# A Minibinder Against a DUF4124 Domain-Containing Protein

The target is a protein containing DUF4124, a domain of unknown function. Its site is almost entirely helical and rich in lysine, arginine and glutamine, with hydrophobic side chains scattered among them.

Target sequence: MRTFFQKALTKRAHTSLFSKSLLGLLLALQIGQLSANTDNKPAWYRYYDKNGVANISSNVTPNHIRYGYEALDRNMQVIQRARPYNSETDARQAPQRAAQARQREQDLKLKQAYTNSHIATQQRDNALAHIKKQIAFQQEQLKQLQNDRIVFKRQEMEYLRKVKPVPEQLKNNLNNNLTNLNQKRQQIQSLQTSYRKTQAEYDRIITRLKALE

Starting binder: MKKPKMSDEVFERFMRSIDEQFGGLLFDPDDDELRDYNEKFEEAVERLMREFRRLFEEDQREA

Predicted starting complex, target first:
Amino acid sequence: MRTFFQKALTKRAHTSLFSKSLLGLLLALQIGQLSANTDNKPAWYRYYDKNGVANISSNVTPNHIRYGYEALDRNMQVIQRARPYNSETDARQAPQRAAQARQREQDLKLKQAYTNSHIATQQRDNALAHIKKQIAFQQEQLKQLQNDRIVFKRQEMEYLRKVKPVPEQLKNNLNNNLTNLNQKRQQIQSLQTSYRKTQAEYDRIITRLKALE
Amino acid sequence: MKKPKMSDEVFERFMRSIDEQFGGLLFDPDDDELRDYNEKFEEAVERLMREFRRLFEEDQREA
């Protein structure tokens, strides 16, 4: 696929050169009439400032570039014209061109990674299903830790109601259980955050891919 | 100086209410609101211990 498109572009460029040759032929006819009696070497360079005042020099100066200039032969005939150049306008447009180029590169990378919005949607659904499966697994482990805490609390109440000291082993079990509960809760919250971030990122990708389709 | 034991009947009744509260699916893990699940569980444990202390103190005053 890539090779055929490159060859087609090359053939069009050759066709464009033929069209330029036709335009060159028309210009050559006009230039031939002028060239018969004229010296084409520049002797002077003239620009008009913003007040319309002519300034002539043997060299092109920065003001000649800024205002645009006429190249003059020794008979004071205009033989070439150069348009004004404003570096401030070009510098102002460069950030916009760079931003557009970055966006086109990002769009190409999205198409390379995801192909189209349908494939990206399938990948989103698969990624979200995987995270939801991880949450469900961790939730089952959290349920076991919660059941254990109820069992340990029942044991603690038995000692308390009998006005007996709570055994050190049971205190350790309660403390370890609470630590494990807190760690598991934080793990589930992290997975829930990952789910929301993954969904938001894919939804942006899918929306962008749909805009390109 | 020595605090009397809570009666077996009071304690058994309290333990049955706990079984109903937690066995009755107080925290349904199939709900989409997993974020609140642990806070509701810890609140239930704290409520359990407050009720236990309340009953223990009442039993002490009546003894």

Every structure and binding effect described here comes from computational prediction, not laboratory measurement.

The 63-residue binder has two helices, which initially lie mainly along the target's Gln146 to Arg161. Each round alters the baseline, meaning the best design so far.

## Round 1: Position 45

With asparagine in place of Val45, the design is a weaker predicted binder than the baseline. Valine, in the binder's second helix, rests against target Lys153, whereas the variant cannot be placed reliably. Lysine has a hydrocarbon stem beneath its charge, which may suit valine better than a polar amide. Val45 stays.

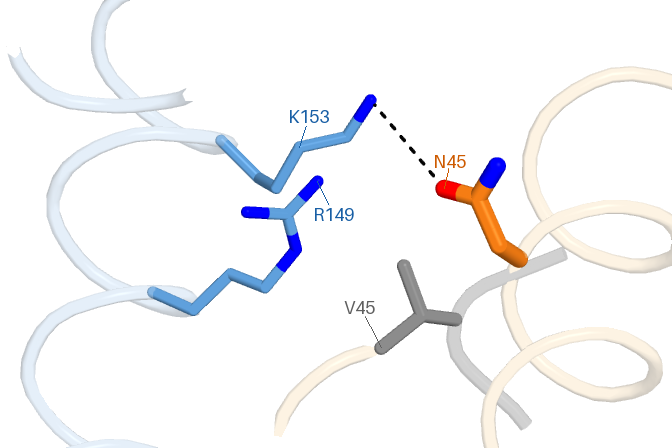
Asparagine (new, orange) replaces binder Val45 (old, gray) near target Arg149 and Lys153 (blue). In every panel, a dashed line is a polar contact in that particular model; only those that persist from model to model count as bonds in the text.

## Round 2: Positions 8, 37, 41 and 52

With tryptophan in place of Asp8, methionine of Tyr37, histidine of Phe41 and aspartate of Phe52, the binder is predicted to hold the target far less firmly. In the baseline, Asp8 forms a salt bridge with target Arg161, and Tyr37 hydrogen-bonds to target Gln146. Phe41 covers target Gln146, Arg149 and Ile150, and Phe52 covers target Met157, Leu160 and Arg161. The discarded variant has no dependable pose; lost polar pairing and lost hydrophobic cover could both contribute.

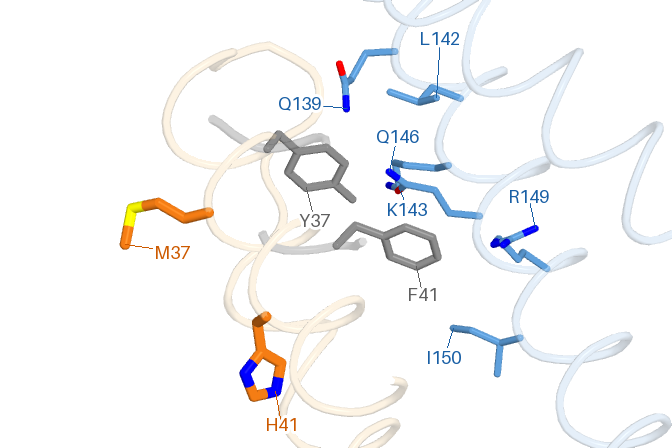
Histidine for Phe41 and methionine for Tyr37, overlaid on the baseline pose, near target Gln146, Arg149 and Ile150.

## Round 3: Position 5

According to the model, aspartate in place of Lys5 likely diminishes binding. Lys5, in the binder's opening loop, lies against target Lys162. An acid might seem a natural partner there, yet no convincing complex emerges. Perhaps contact along lysine's long side chain matters more than charge. Lys5 remains.

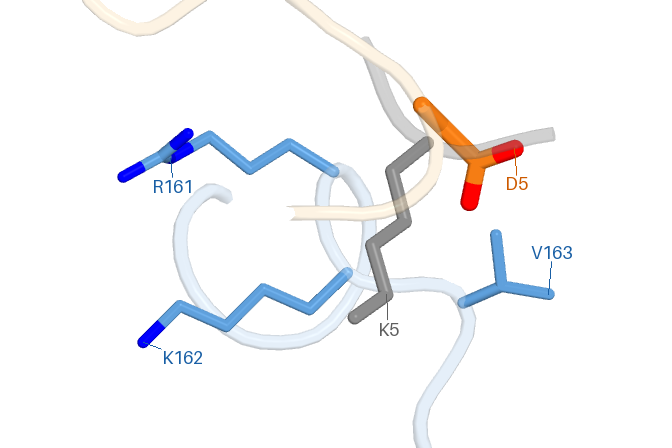
Aspartate for Lys5, near target Arg161, Lys162 and Val163.

## Round 4: Positions 22 and 41

With tryptophan in place of Phe22 and serine in place of Phe41, predicted affinity decreases relative to the baseline. These phenylalanines, one from each binder helix, converge on target Ile150. The variant's placement is uncertain; serine may leave that patch exposed, or tryptophan may crowd it. Neither is kept.

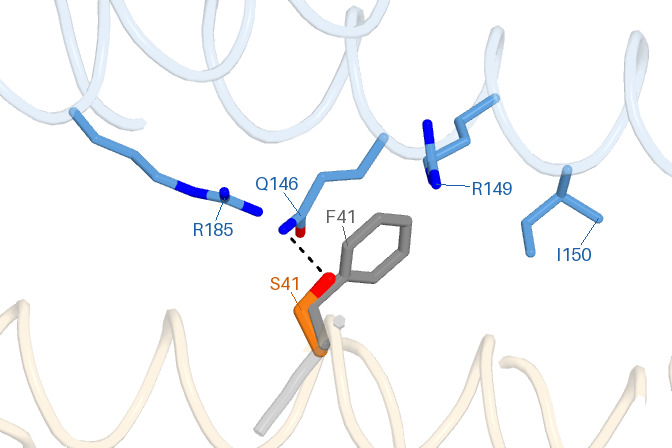
Serine for Phe41, near target Gln146, Arg149, Ile150 and Arg185.

## Round 5: Position 56

The computed outcome of tryptophan in place of Phe56 is no real change in binding. Phenylalanine, late in the binder's second helix, leans on target Arg161; tryptophan instead grazes target Leu160 and Val163. The larger ring appears to trade one contact for others of similar worth, and the baseline stands.

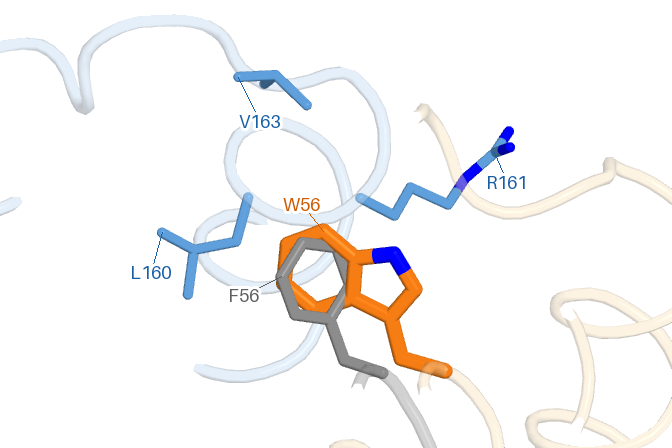
Tryptophan for Phe56, near target Leu160, Arg161 and Val163.

## Round 6: Positions 19 and 52

Glutamate in place of Asp19 and alanine in place of Phe52 give a weaker predicted binder. Asp19, in the first helix, pairs with target Arg154; glutamate preserves the charge but lengthens its reach. Alanine removes the ring covering target Met157, Leu160 and Arg161. That is the more drastic chemical change, but the two effects cannot be separated, and the modelled complex is unreliable. Both are dropped.

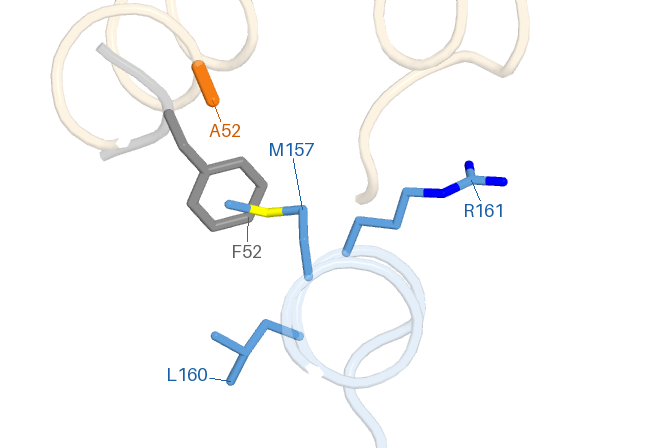
Alanine for Phe52, near target Met157, Leu160 and Arg161.

## Round 7: Positions 11, 19, 34 and 52

With alanine in place of Phe11, threonine of Asp19, and tyrosine of both Leu34 and Phe52, the binder is expected to grip less firmly. Baseline Phe11 lies across target Met157, Glu158 and Arg161, while Leu34 only brushes target Gln139 and Gln192. No clear binding mode results. Losing a ring and the salt bridge to target Arg154 may be responsible, as may either tyrosine. The baseline is unchanged.

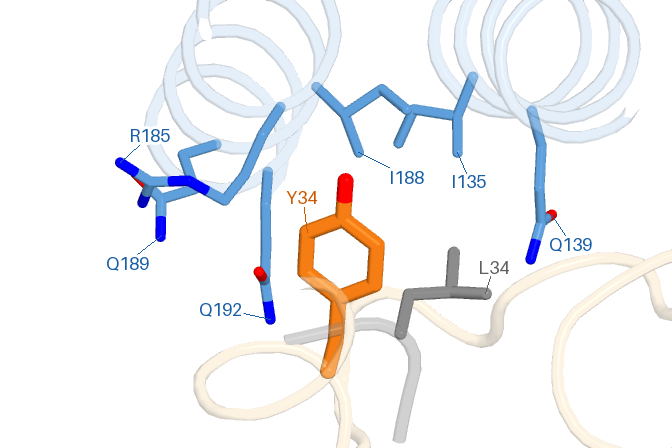
Tyrosine for Leu34, near target Gln139, Ile188, Gln189 and Gln192.

## Round 8: Positions 5, 22, 37 and 49

The model suggests that threonine in place of Lys5, asparagine of both Phe22 and Tyr37, and tyrosine of Met49 together likely diminish binding. The original residues meet target Lys162, Ile150, Gln146 and Met157, respectively. The new contacts are unresolved, but the shorter side chains may fall short of their partners, and tyrosine may fit less readily than flexible methionine. None is retained.

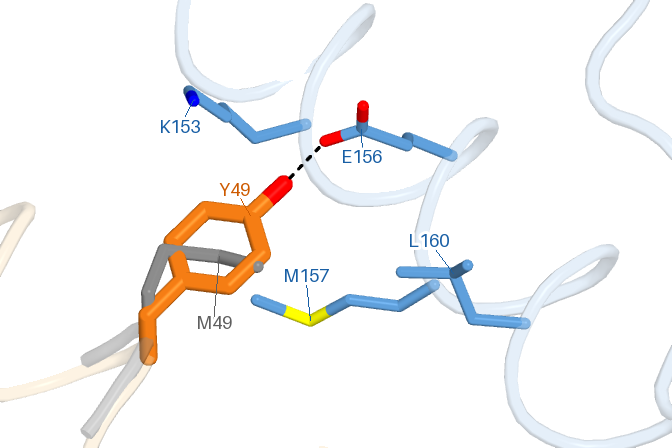
Tyrosine for Met49, near target Lys153, Glu156, Met157 and Leu160.

## Round 9: Positions 41 and 56

With leucine in place of Phe41 and glycine in place of Phe56, computed affinity decreases. Leucine is hydrophobic but offers target Gln146, Arg149 and Ile150 no broad aromatic face. Glycine removes the side chain beside target Arg161 and tends to loosen helices. Either could explain why the variant finds no settled position, and it is set aside.

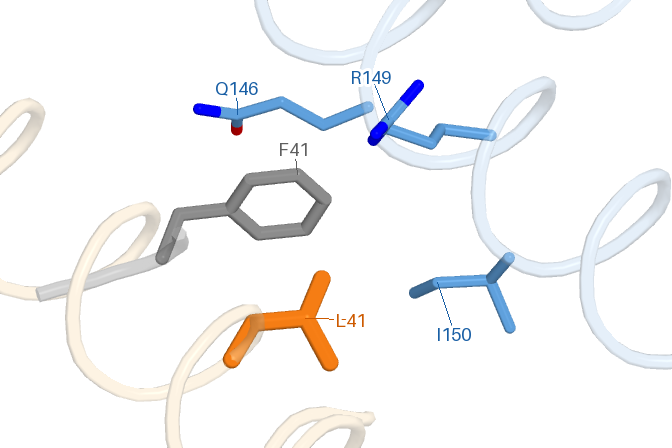
Leucine for Phe41, overlaid on the baseline pose, near target Gln146, Arg149 and Ile150.

## Round 10: Position 56

The predicted outcome of tyrosine in place of Phe56 is a loss of binding. Only a hydroxyl is added to the ring that meets target Arg161, yet the pose becomes doubtful. Since tryptophan is tolerated, size alone is an unlikely cause; the contacts do not explain the difference. Phe56 stays.

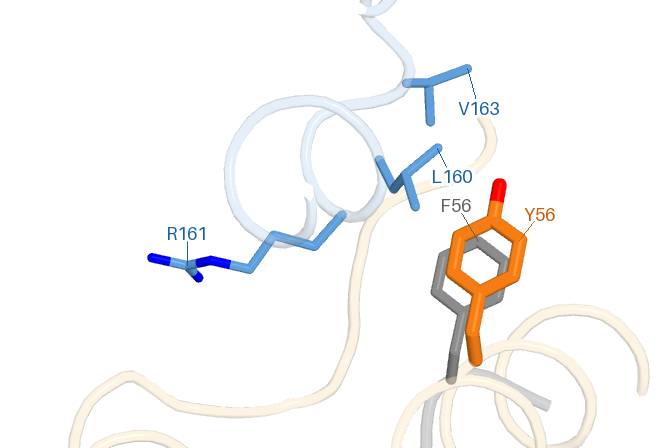
Tyrosine for Phe56, near target Leu160, Arg161 and Val163.

## Round 11: Position 4

Valine in place of Pro4 makes a stronger predicted binder than the baseline. Proline, in the opening loop, skims target Val163; valine lightly contacts both Val163 and Arg161. Elsewhere, binder Asp32 gains a salt bridge with target Arg196, although binder Met6 loses a backbone hydrogen bond to target Arg161 and binder Lys5 approaches that arginine's like charge. Releasing proline's backbone constraint may let the binder settle differently. Val4 enters the baseline.

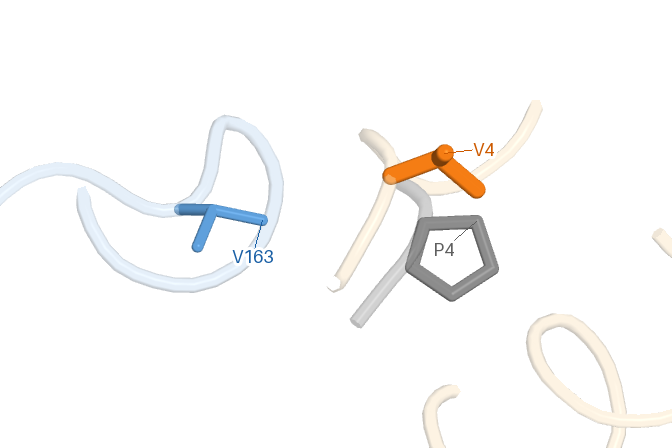
Valine for Pro4, near target Val163.

## Round 12: Positions 27, 29, 41 and 48

With serine in place of Phe27, aspartate of Pro29, leucine of Phe41 and glutamate of Leu48, the modelled binder holds the target far less firmly. In this baseline, loop residues Phe27 and Pro29 make no persistent target contact, and Leu48 just reaches target Met157. The variant lacks a credible pose. Losing the Phe41 ring beside target Ile150 is a plausible cause, though the new polar residues could also disturb the binder's fold. All are discarded.

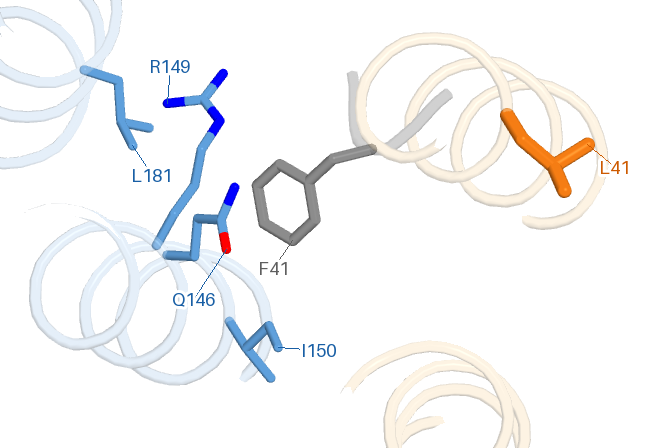
Leucine for Phe41, overlaid on the baseline pose, near target Gln146, Arg149, Ile150 and Leu181.

## Round 13: Positions 3 and 38

By the model's account, arginine in place of Lys3 with leucine in place of Asn38 likely enhances binding. Arginine keeps lysine's contact with target Val163. In the second helix, leucine gives up asparagine's hydrogen bond to target Gln146, stays against target Arg185 and adds target Leu142. Hydrophobic contact may outweigh the lost bond, although neither substitution is tested alone. Both carry forward.

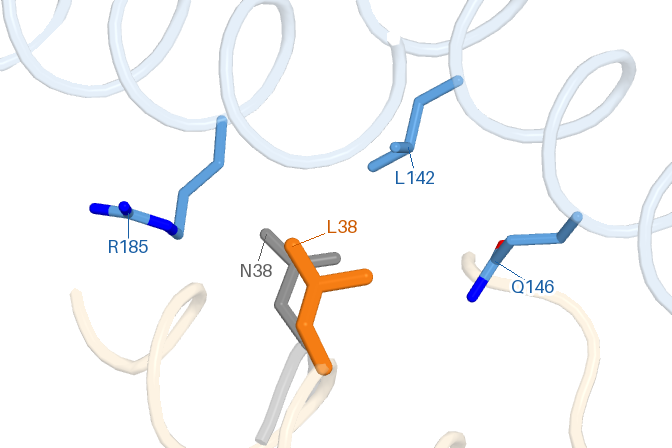
Leucine for Asn38, near target Leu142, Gln146 and Arg185.

## Round 14: Positions 3, 4, 41 and 47

With lysine in place of Arg3, proline of Val4, leucine of Phe41 and alanine of Arg47, predicted affinity decreases sharply. The first two undo adopted substitutions near target Val163, and the third again removes the ring over target Gln146, Arg149 and Ile150. Binder Arg47 has no lasting target contact. The complex is poorly defined, and several effects may add together. The baseline holds.

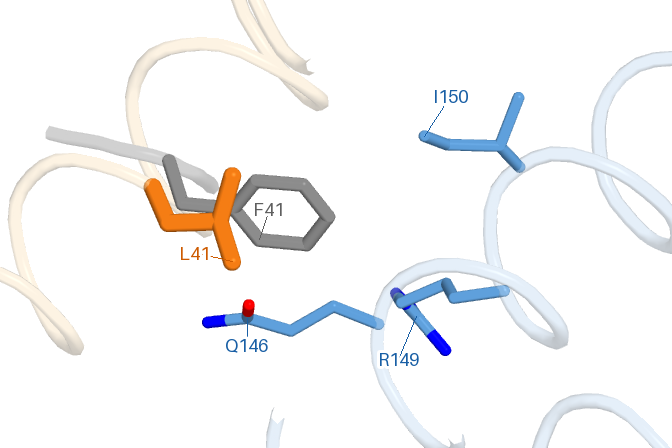
Leucine for Phe41, near target Gln146, Arg149 and Ile150.

## Round 15: Positions 25, 27, 35 and 48

The computed outcome of glycine in place of both Leu25 and Arg35, valine of Phe27 and alanine of Leu48 is a gain in binding. Phe27, which in this baseline rests on target Gln139 and Leu142, gives way to a valine grazing target Lys143. Gly35 removes a positive charge near target Arg185 and lightly meets that residue and Gln189. Ala48 loses a faint contact with target Met157, and position 25 has no regular partner before or after.

Elsewhere, binder Leu26 settles against target Lys143, binder Leu34 meets target Gln189, and binder Asp31 forms a salt bridge with target Lys132. Less repulsion and a less bulky connecting loop may permit this fit, but no single substitution can be credited. All four join the baseline.

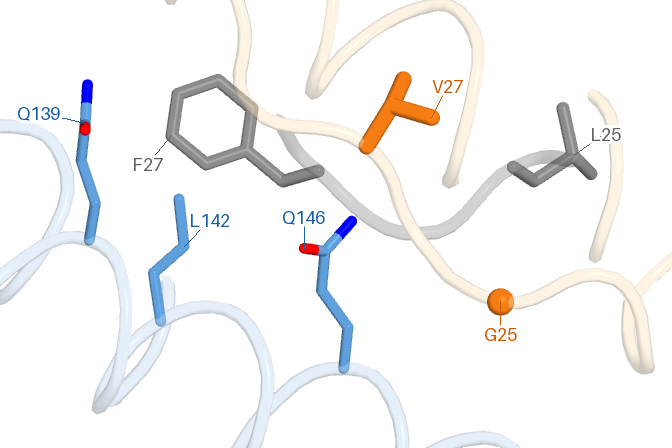
Valine for Phe27 and glycine for Leu25, near target Gln139, Leu142 and Gln146.

## Round 16: Position 37

Proline in place of Tyr37 yields a weaker predicted binder. Tyrosine lies against target Gln146 and hydrogen-bonds to it; proline instead contacts target Leu142, Arg185 and Ile188. Binder Leu26 also leaves Gln146, and binder Asp28 and Asp31 lose their salt bridges to target Lys143 and Lys132. In exchange, binder Glu33 pairs with Lys132, and binder Leu34 reaches target Gln192 and Arg196. Proline, lacking a backbone amide hydrogen, may distort the second helix and shift the adjoining loop. Tyr37 stays.

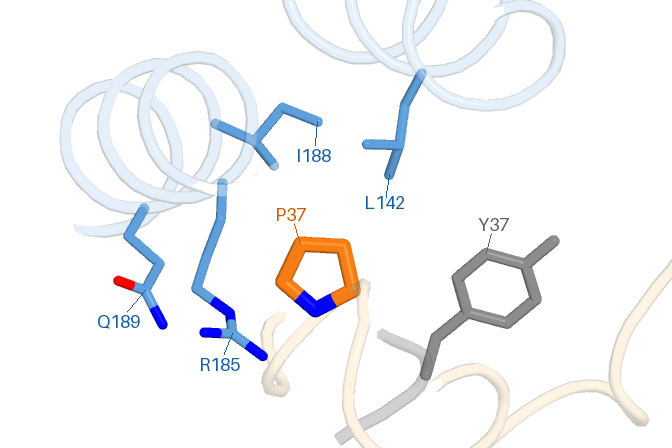
Proline for Tyr37, with the previous binder overlaid on the new pose, near target Leu142, Arg185, Ile188 and Gln189.

## The Final Design

The best design comes from round 15 and is predicted to bind far better than the start, with a confidently modelled interface. It carries Arg3, Val4, Gly25, Val27, Gly35, Leu38 and Ala48.

Final binder: MKRVKMSDEVFERFMRSIDEQFGGGLVDPDDDELGDYLEKFEEAVERAMREFRRLFEEDQREA

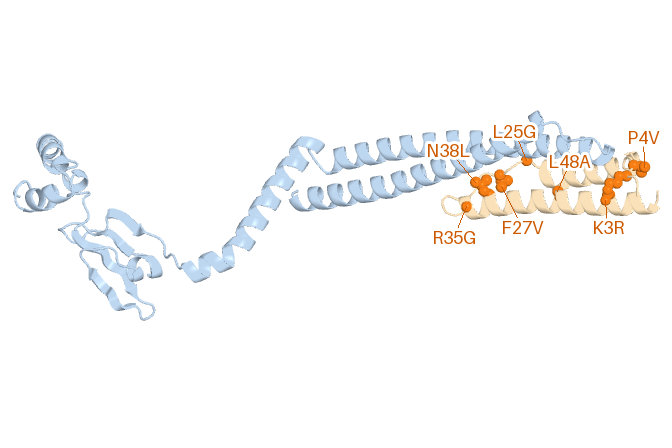
The final complex, with the target pale blue, the binder pale orange and side chains that differ from the start as orange spheres.

## What the Target Wants

The predictions favor a hydrophobic binder face covering the target's nonpolar residues and the stems of its basic ones. Binder Phe22 and Phe41 meet target Ile150; Phe11, Phe14, Met49 and Phe52 gather around target Met157; Val45 rests on target Lys153; and Leu38 reaches target Leu142. Position 56 accepts phenylalanine or tryptophan.

Around this face, the favored design offers acids: binder Asp8, Asp19, Asp28, Asp31, Asp32 and Glu42 pair with target Arg161, Arg154, Lys143, Lys132, Arg196 and Arg149, respectively. Binder Tyr37 hydrogen-bonds to target Gln146, and the Met6 backbone to target Arg161. Valine is preferred to proline at position 4, and smaller residues at 25, 27, 35 and 48 are favored as a group.

The predictions disfavor aspartate at binder position 5, proline at 37, asparagine at 45 and tyrosine at 56. Every variant replacing Phe41 or Phe52 also loses predicted binding, always alongside other substitutions, so keeping both rings is the cautious choice.